Biochemist: The target is a bacterial GntR family transcriptional regulator: MESVNRNATLTEQAVDSIRLEIIKGSLIPGPLYTGSEVARKLGVSRTPVREALMELARRGMVRIEDKRGFRVLKTSLDALLQVFQVRIMLEVPLSRLATLNKNDSASAEFESAVAQFLTAAESGDPNAVLRADRDFHQTLLSGSGNEKALVILQEQRDFVLSTGVGTVPTSRSAMECFNDHADIISGYREGDPQAVGRAVFRHIANTAQVLIQQETLNCPEFATADVEQSFAWLSTPSEGVL

The starting design is a 71-residue minibinder: SVEAERRDIHERLLRGARWLIRSSRPRLGVPNSDPERRALHDRAEARADELARTGDSQAVIQLLVDFLDSI

In silico complex, binder last:
Amino acid sequence: MESVNRNATLTEQAVDSIRLEIIKGSLIPGPLYTGSEVARKLGVSRTPVREALMELARRGMVRIEDKRGFRVLKTSLDALLQVFQVRIMLEVPLSRLATLNKNDSASAEFESAVAQFLTAAESGDPNAVLRADRDFHQTLLSGSGNEKALVILQEQRDFVLSTGVGTVPTSRSAMECFNDHADIISGYREGDPQAVGRAVFRHIANTAQVLIQQETLNCPEFATADVEQSFAWLSTPSEGVL
Amino acid sequence: SVEAERRDIHERLLRGARWLIRSSRPRLGVPNSDPERRALHDRAEARADELARTGDSQAVIQLLVDFLDSI
């Protein structure tokens, strides 16, 4: 019986290949490219390339210009901030619900996720810790009672990663990534939904701030970003958090 | 209280839903303003208004999820 982690489809392979060409700078923002050029370069037929371009357009990495081809999109400050706004809008209240509704089974799964995250962080492997971070948030949010929300939030996280940027190891060590979750962990263990909500808000906003700071070197317009103001509509006046 | 916490969670989810629905509307005068897209946003906003009276957080979550999946 084949593993769930079997070979990628031709479309999935084309998505990964085109994404890599964008990250490497072989496909740059501005010029108009054709699917035929890409198919020839990748050595595949045009059908999986067209399907891949439709998926990349859905992810916001390219714009398809009907009958003409496609252009690579530069990730804008607004697009990046909007990803974090969606995350705060959903993850903060969902994590509060998960904490409010937790039972022994949810608690056991949460502790397992914490242990795996710590193990990955101690390994020092950036890919391991980022996978464990992803799994930690999925486990926490699974207690909210809506599995489709988890899928959508995963897509938002994957979008940021697909732009080739991340704070580990560039701005944070693997262990620092784990340690940034300490207040979420303690709030959940204490069964304090408001503490968890505040910790999740601060974690996401801080991650956005660090990423914006990191990317300012390549795009000076990012230096004018006011990350806190971008999320202000999501907070109460007295606390600045949800 | 647990009830106060649930009510506050519902209100914040609703605030987020309304923000998302309104901020993603096609701009007036933009050539790609699609009547189906406008109808999608109108239905979502009407649904959010209905849910504002209920306190049903799971329904608001489902609205958000369905809306995000549709755009």

Where do they meet?

Structural biologist: Binder helix 1 lies along target Met89, Pro93, Arg96, Leu97 and Leu100 and reaches Trp233. Helix 3 meets target Leu90 and Leu94, the loop residue Asn146, and a helix bearing Lys148 and Ile152. Every structure and effect on binding here comes from computation, not experiment.

Biochemist: Binder Gly16, in helix 1, grazes target Met89. Is G16L a predicted improvement or a regression?

Structural biologist: A large regression, with no reliable bound arrangement. Perhaps the helix lies too close to the target here to accommodate leucine.

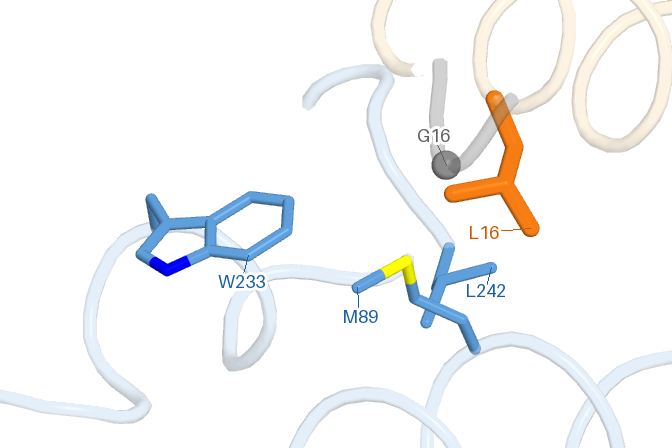
G16L near target Met89, Trp233 and Leu242, with the old residue gray, the new orange and the target's residues blue. These views use one predicted model apiece and draw its polar contacts as dashes; the text goes by what most predictions agree on, which may be fewer bonds.

Biochemist: Binder Asp8, in helix 1, forms a salt bridge with target Arg96. Is D8E likely to make the binder stickier?

Structural biologist: No, it is predicted to be less sticky. The longer glutamate keeps the bridge and adds a hydrogen bond to target Ser238, so its contacts don't explain the decline.

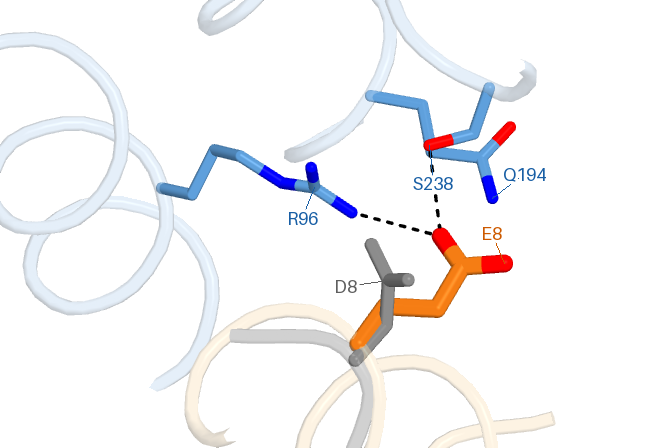
D8E with target Arg96, Gln194 and Ser238.

Biochemist: Binder Gln58, in helix 3, hydrogen-bonds to the backbone of target Ser144. With Q58H, is binding predicted to drop?

Structural biologist: Yes. Histidine only brushes that serine, probably because its ring cannot reproduce the reach and angle of glutamine's flexible amide.

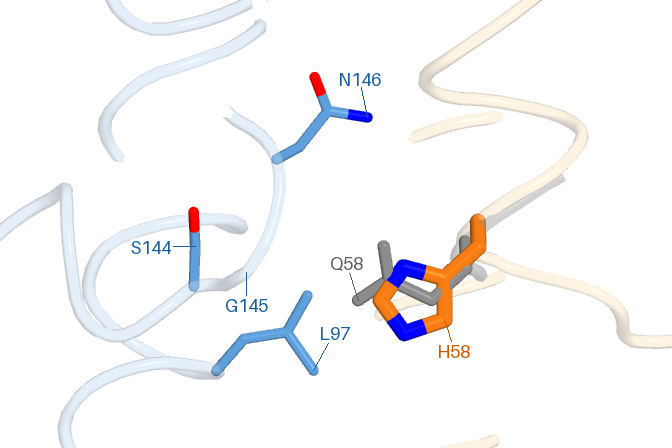
Q58H with target Ser144, Gly145 and Asn146.

Biochemist: Consider R6Y+W19V+I61H+D69F. Binder Arg6 contacts target Leu100 and Asn101, while Trp19 covers target Gln85, Met89 and Trp233. Binder Ile61 rests on target Leu94 and Asn146, and Asp69 pairs with target Lys148. Does this candidate weaken or strengthen binding?

Structural biologist: It greatly weakens predicted binding, leaving no convincing complex. Shrinking the tryptophan or putting polar histidine against leucine could cost hydrophobic packing, but no single substitution can be blamed.

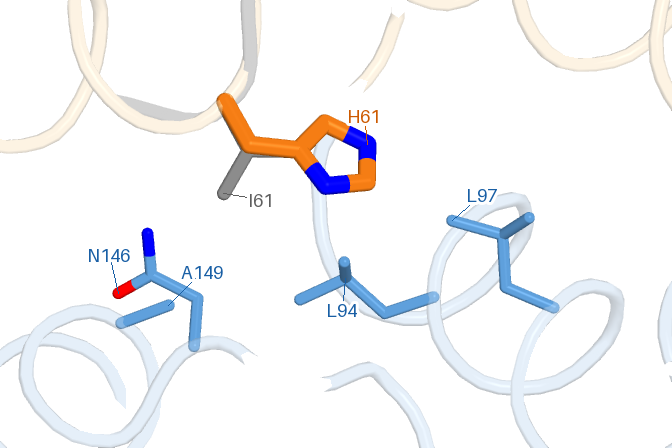
I61H laid onto the earlier design's pose, with target Leu94, Leu97, Asn146 and Ala149.

Biochemist: Binder Asp66, in helix 3, scarcely reaches target Lys148. Is D66A neutral?

Structural biologist: No, it is predicted to be very detrimental, and the binder's placement becomes uncertain. Negative charge near the lysine may matter, though such slight contact hardly explains the loss.

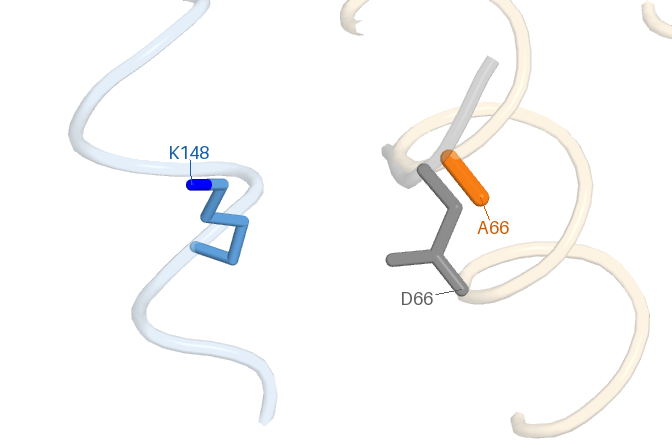
D66A with target Lys148.

Biochemist: Binder Asp69, in helix 3, lies against target Lys148 in a salt bridge. Is D69R an improvement or a regression?

Structural biologist: A large predicted improvement, and this candidate becomes the current lead. Arginine rests on target Ile152 and bridges to target Glu155. Those gains apparently outweigh both the nearby positive charge of target Arg58 and a lost hydrogen bond between binder Gln62 and target Asn146.

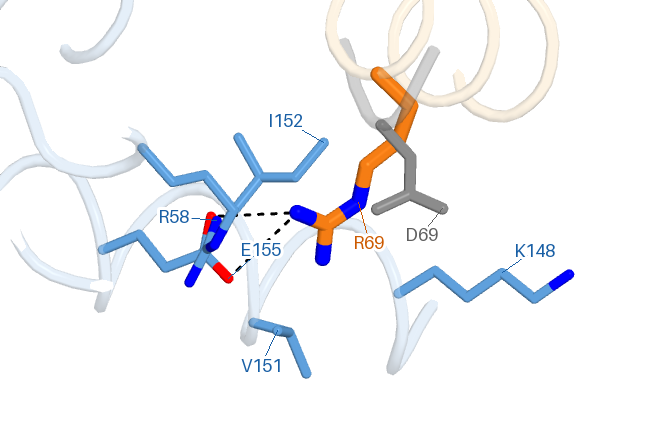
D69R with target Arg58, Lys148, Ile152 and Glu155.

Biochemist: On that lead, Q58Y replaces the glutamine bonded to target Ser144's backbone. Is it likely to be stickier?

Structural biologist: No, less sticky in the prediction. Tyrosine leans on target Gly145 but, like histidine, lacks the backbone hydrogen bond. Ring packing seems a poor exchange for it.

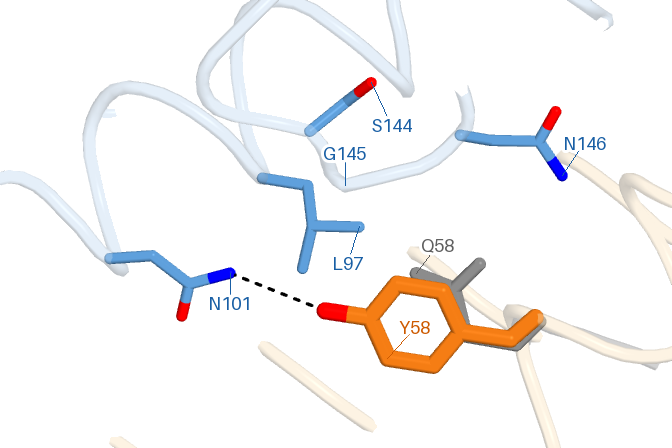
Q58Y with target Ser144, Gly145 and Asn146.

Biochemist: Binder Ile9, in helix 1, nestles among target Pro93, Arg96 and Leu97. Assuming I9F, is binding predicted to drop?

Structural biologist: Yes, steeply, and no dependable docking emerges. The broad, rigid ring may not fit the space isoleucine fills.

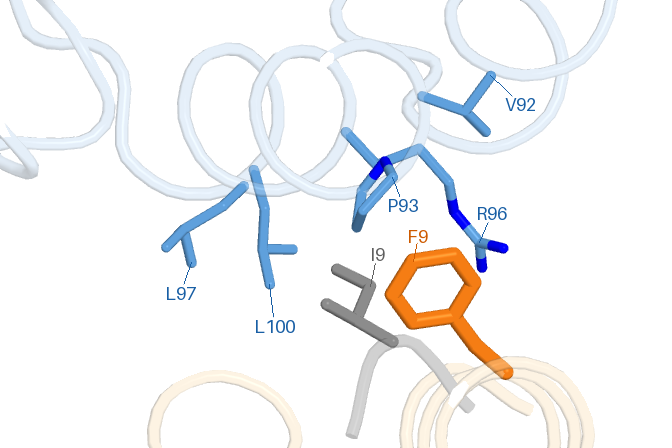
I9F with target Pro93, Arg96 and Leu97.

Biochemist: Binder Arg69 touches target Ile152 and pairs with Glu155. Does R69N weaken or strengthen binding?

Structural biologist: It weakens modelled binding. Asparagine retains the isoleucine contact and avoids repelling target Arg58, but loses the salt bridge. With aspartate also inferior, a long, positive side chain appears preferable here.

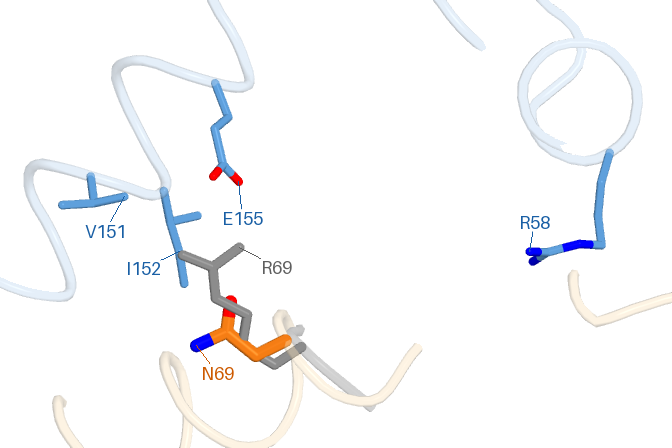
R69N with target Arg58, Ile152 and Glu155.

Biochemist: Take E5W+R6E+Q58M+L64I. Binder Glu5 bridges to target Arg96, hydrogen-bonds to Gln194 and touches Leu100 and Pro193. Binder Arg6 and Gln58 bond to target Asn101 and Ser144 respectively, and binder Leu64 meets target Met89 and Leu90. Is the combination neutral?

Structural biologist: No, it is computed to be highly detrimental, without a trustworthy bound structure. Removing several polar partners together is a plausible cause, but the individual effects aren't separable.

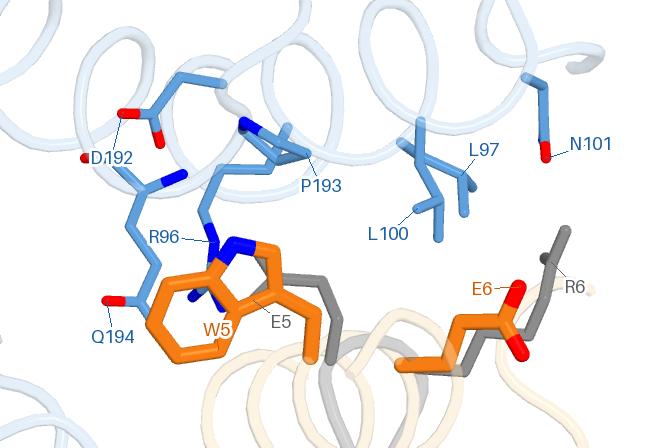
E5W+R6E laid onto the earlier design's pose, with target Arg96, Leu100, Asn101 and Gln194.

Biochemist: I9M replaces the isoleucine against target Pro93, Arg96 and Leu97. Improvement or regression?

Structural biologist: A large predicted regression, again without a credible placement. Since flexible methionine and rigid phenylalanine both fare badly, isoleucine's compact, branched shape probably matters beyond its hydrophobicity.

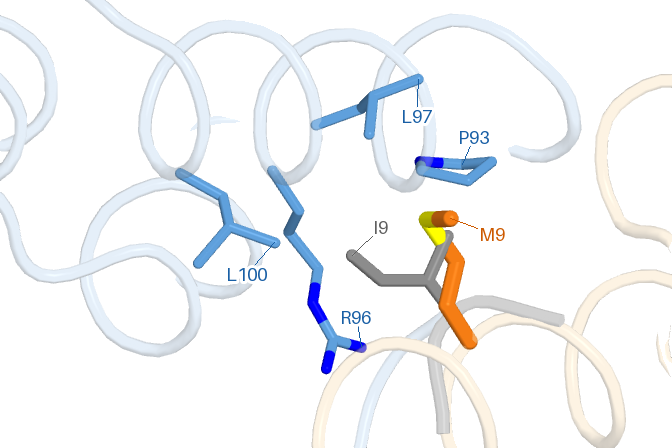
I9M with target Pro93, Arg96, Leu97 and Leu100.

Biochemist: Binder Arg12, in helix 1, skims target Arg96, Thr236, Val241 and Leu242. Is R12Q likely to make the binder stickier?

Structural biologist: Yes, it is predicted to be stickier, so the current lead now carries R12Q+D69R. Glutamine sits against target Pro93 and hydrogen-bonds to target Arg96. It presumably helps by turning a like-charged neighbor into a neutral partner.

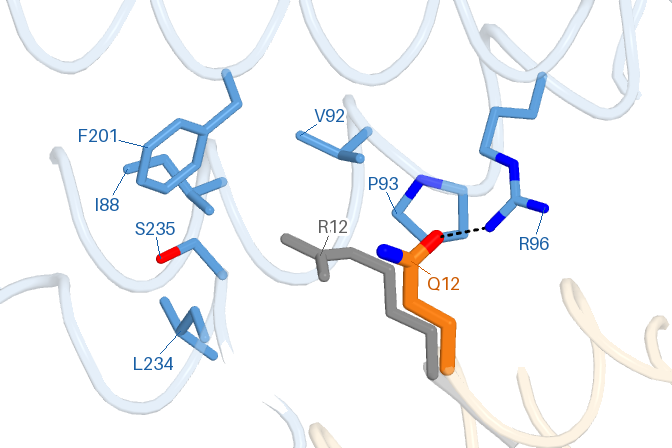
R12Q with target Val92, Pro93 and Arg96.

Biochemist: Binder Arg15, in helix 1, lightly contacts target Pro237 and Leu242. With R15L, is binding predicted to drop?

Structural biologist: No, it stays about level, and the lead stands. Leucine gains packing against target Leu234 while binder Leu64 loses contact with target Met89, possibly an even trade.

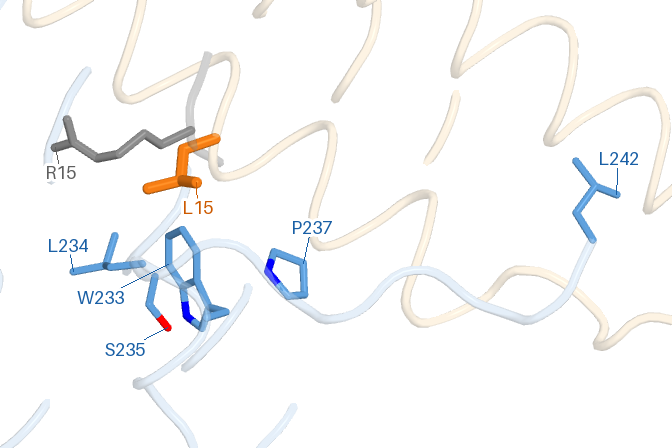
R15L with target Leu234, Pro237 and Leu242.

Biochemist: Binder Arg6, in helix 1, lies on target Leu100 and hydrogen-bonds to Asn101. Does R6N weaken or strengthen binding?

Structural biologist: Neither; predicted binding is steady, and arginine stays. The shorter asparagine merely grazes target Leu97 and Leu100, suggesting that the original hydrogen bond contributes little.

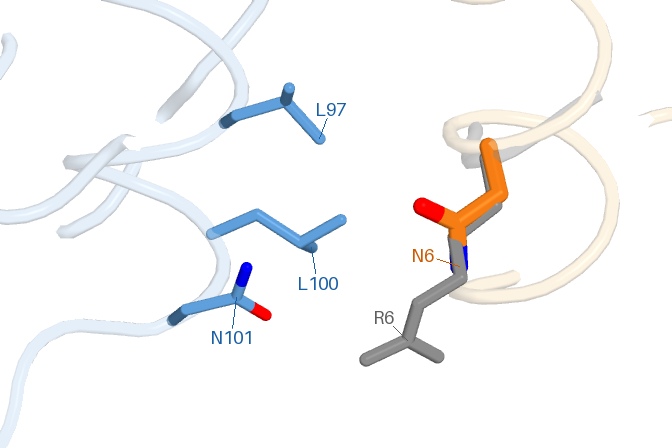
R6N with target Leu97, Leu100 and Asn101.

Biochemist: Binder Val65, in helix 3, fits against target Lys148, Ala149 and Ile152. Is V65A neutral?

Structural biologist: No, it is predicted to be detrimental. Alanine keeps only the lysine contact. Binder Asp66 gains a salt bridge to that lysine, apparently too little to replace the packing of valine's methyl groups.

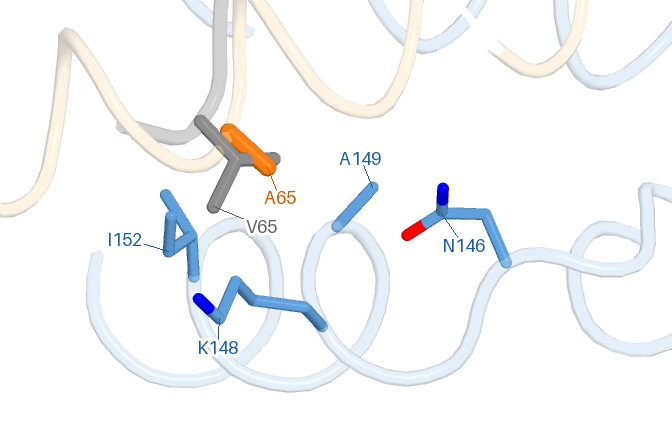
V65A with target Lys148, Ala149 and Ile152.

Biochemist: Consider W19F+Q62N+L64I+S70A. Binder Trp19, in helix 1, covers target Gln85, Met89 and Trp233. In helix 3, Gln62 brushes target Asn146 and Lys148, binder Leu64 meets target Met89 and Leu90, and binder Ser70 has no consistent partner. Improvement or regression?

Structural biologist: A predicted improvement, and all four join the current lead. Binder Phe19 retains target Gln85 and Trp233, and binder Ile64 retains target Leu90, but both lose the methionine. Binder Asn62 and Gln58 gain hydrogen bonds to target Asn146, binder Asp66 bridges to target Lys148, and the new alanine has no steady contact. The richer polar network may explain the gain, though no substitution can be credited alone.

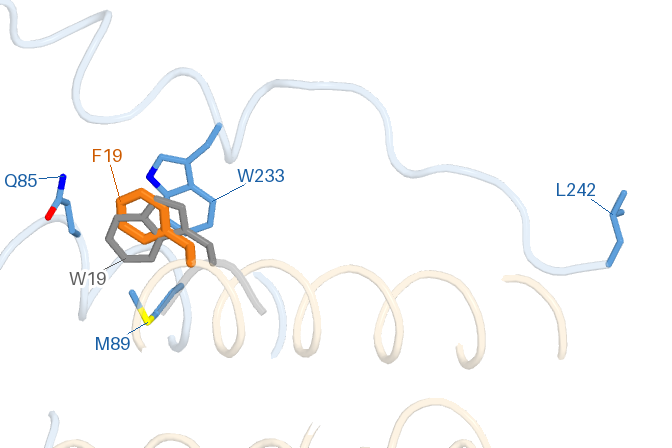
W19F with target Gln85, Met89 and Trp233.

Biochemist: In this lead, binder Arg15 rests on target Thr236. Is R15N likely to make it stickier?

Structural biologist: No, expected binding is about unchanged, so arginine stays. Asparagine skims target Val241, and binder Phe19 picks up target Met89. As with leucine, the position seems tolerant.

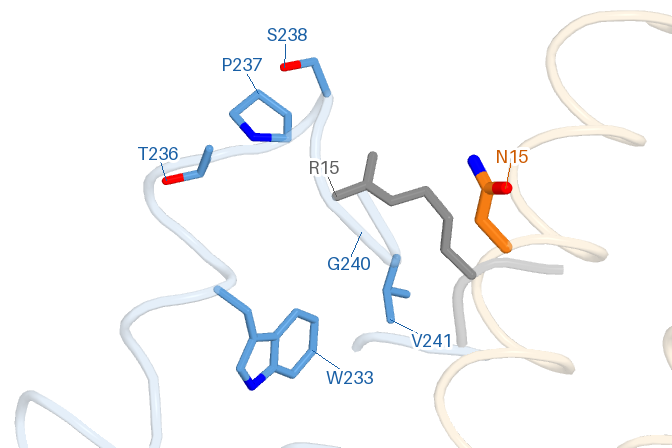
R15N with target Thr236 and Val241.

Biochemist: Which candidate ranks highest overall?

Structural biologist: The one carrying R12Q+W19F+Q62N+L64I+D69R+S70A, with a confidently modelled interface and far better predicted binding than the start: SVEAERRDIHEQLLRGARFLIRSSRPRLGVPNSDPERRALHDRAEARADELARTGDSQAVINLIVDFLRAI

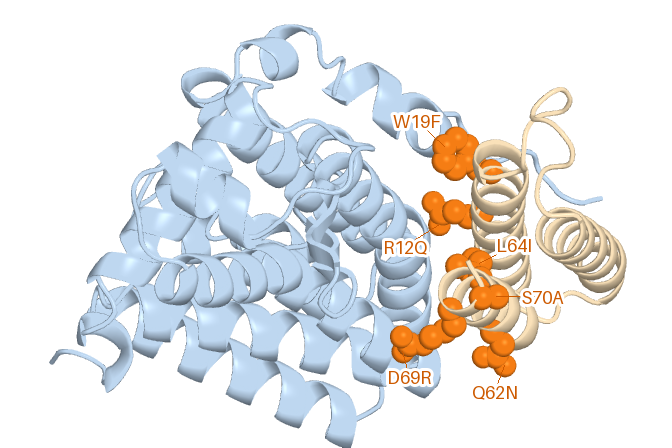
The final complex, with the target pale blue, the binder pale orange and side chains that differ from the start as orange spheres.

Biochemist: What does this target want from a binder?

Structural biologist: On helix 1, the predictions favor branched Ile9 against target Pro93 and Leu97, with acidic or neutral polar partners around target Arg96: binder Glu5, Asp8 and Gln12. They favor keeping glycine at 16 and accommodate an aromatic ring at 19, while positions 6 and 15 look more forgiving.

On helix 3, they favor hydrophobic Ile61, Ile64, Val65 and Leu68 against the target surface around Leu90, Leu94 and Ile152, though only the valine is examined alone. Around these, binder amides at 58 and 62 engage the target's Ser144 to Asn146 stretch, an acid at 66 faces target Lys148, and arginine at 69 reaches target Glu155.

They disfavor leucine at binder position 16, phenylalanine or methionine at 9, a longer acid at 8, positive charge at 12, rings at 58, alanine at 65 or 66, and a short acid or amide at 69.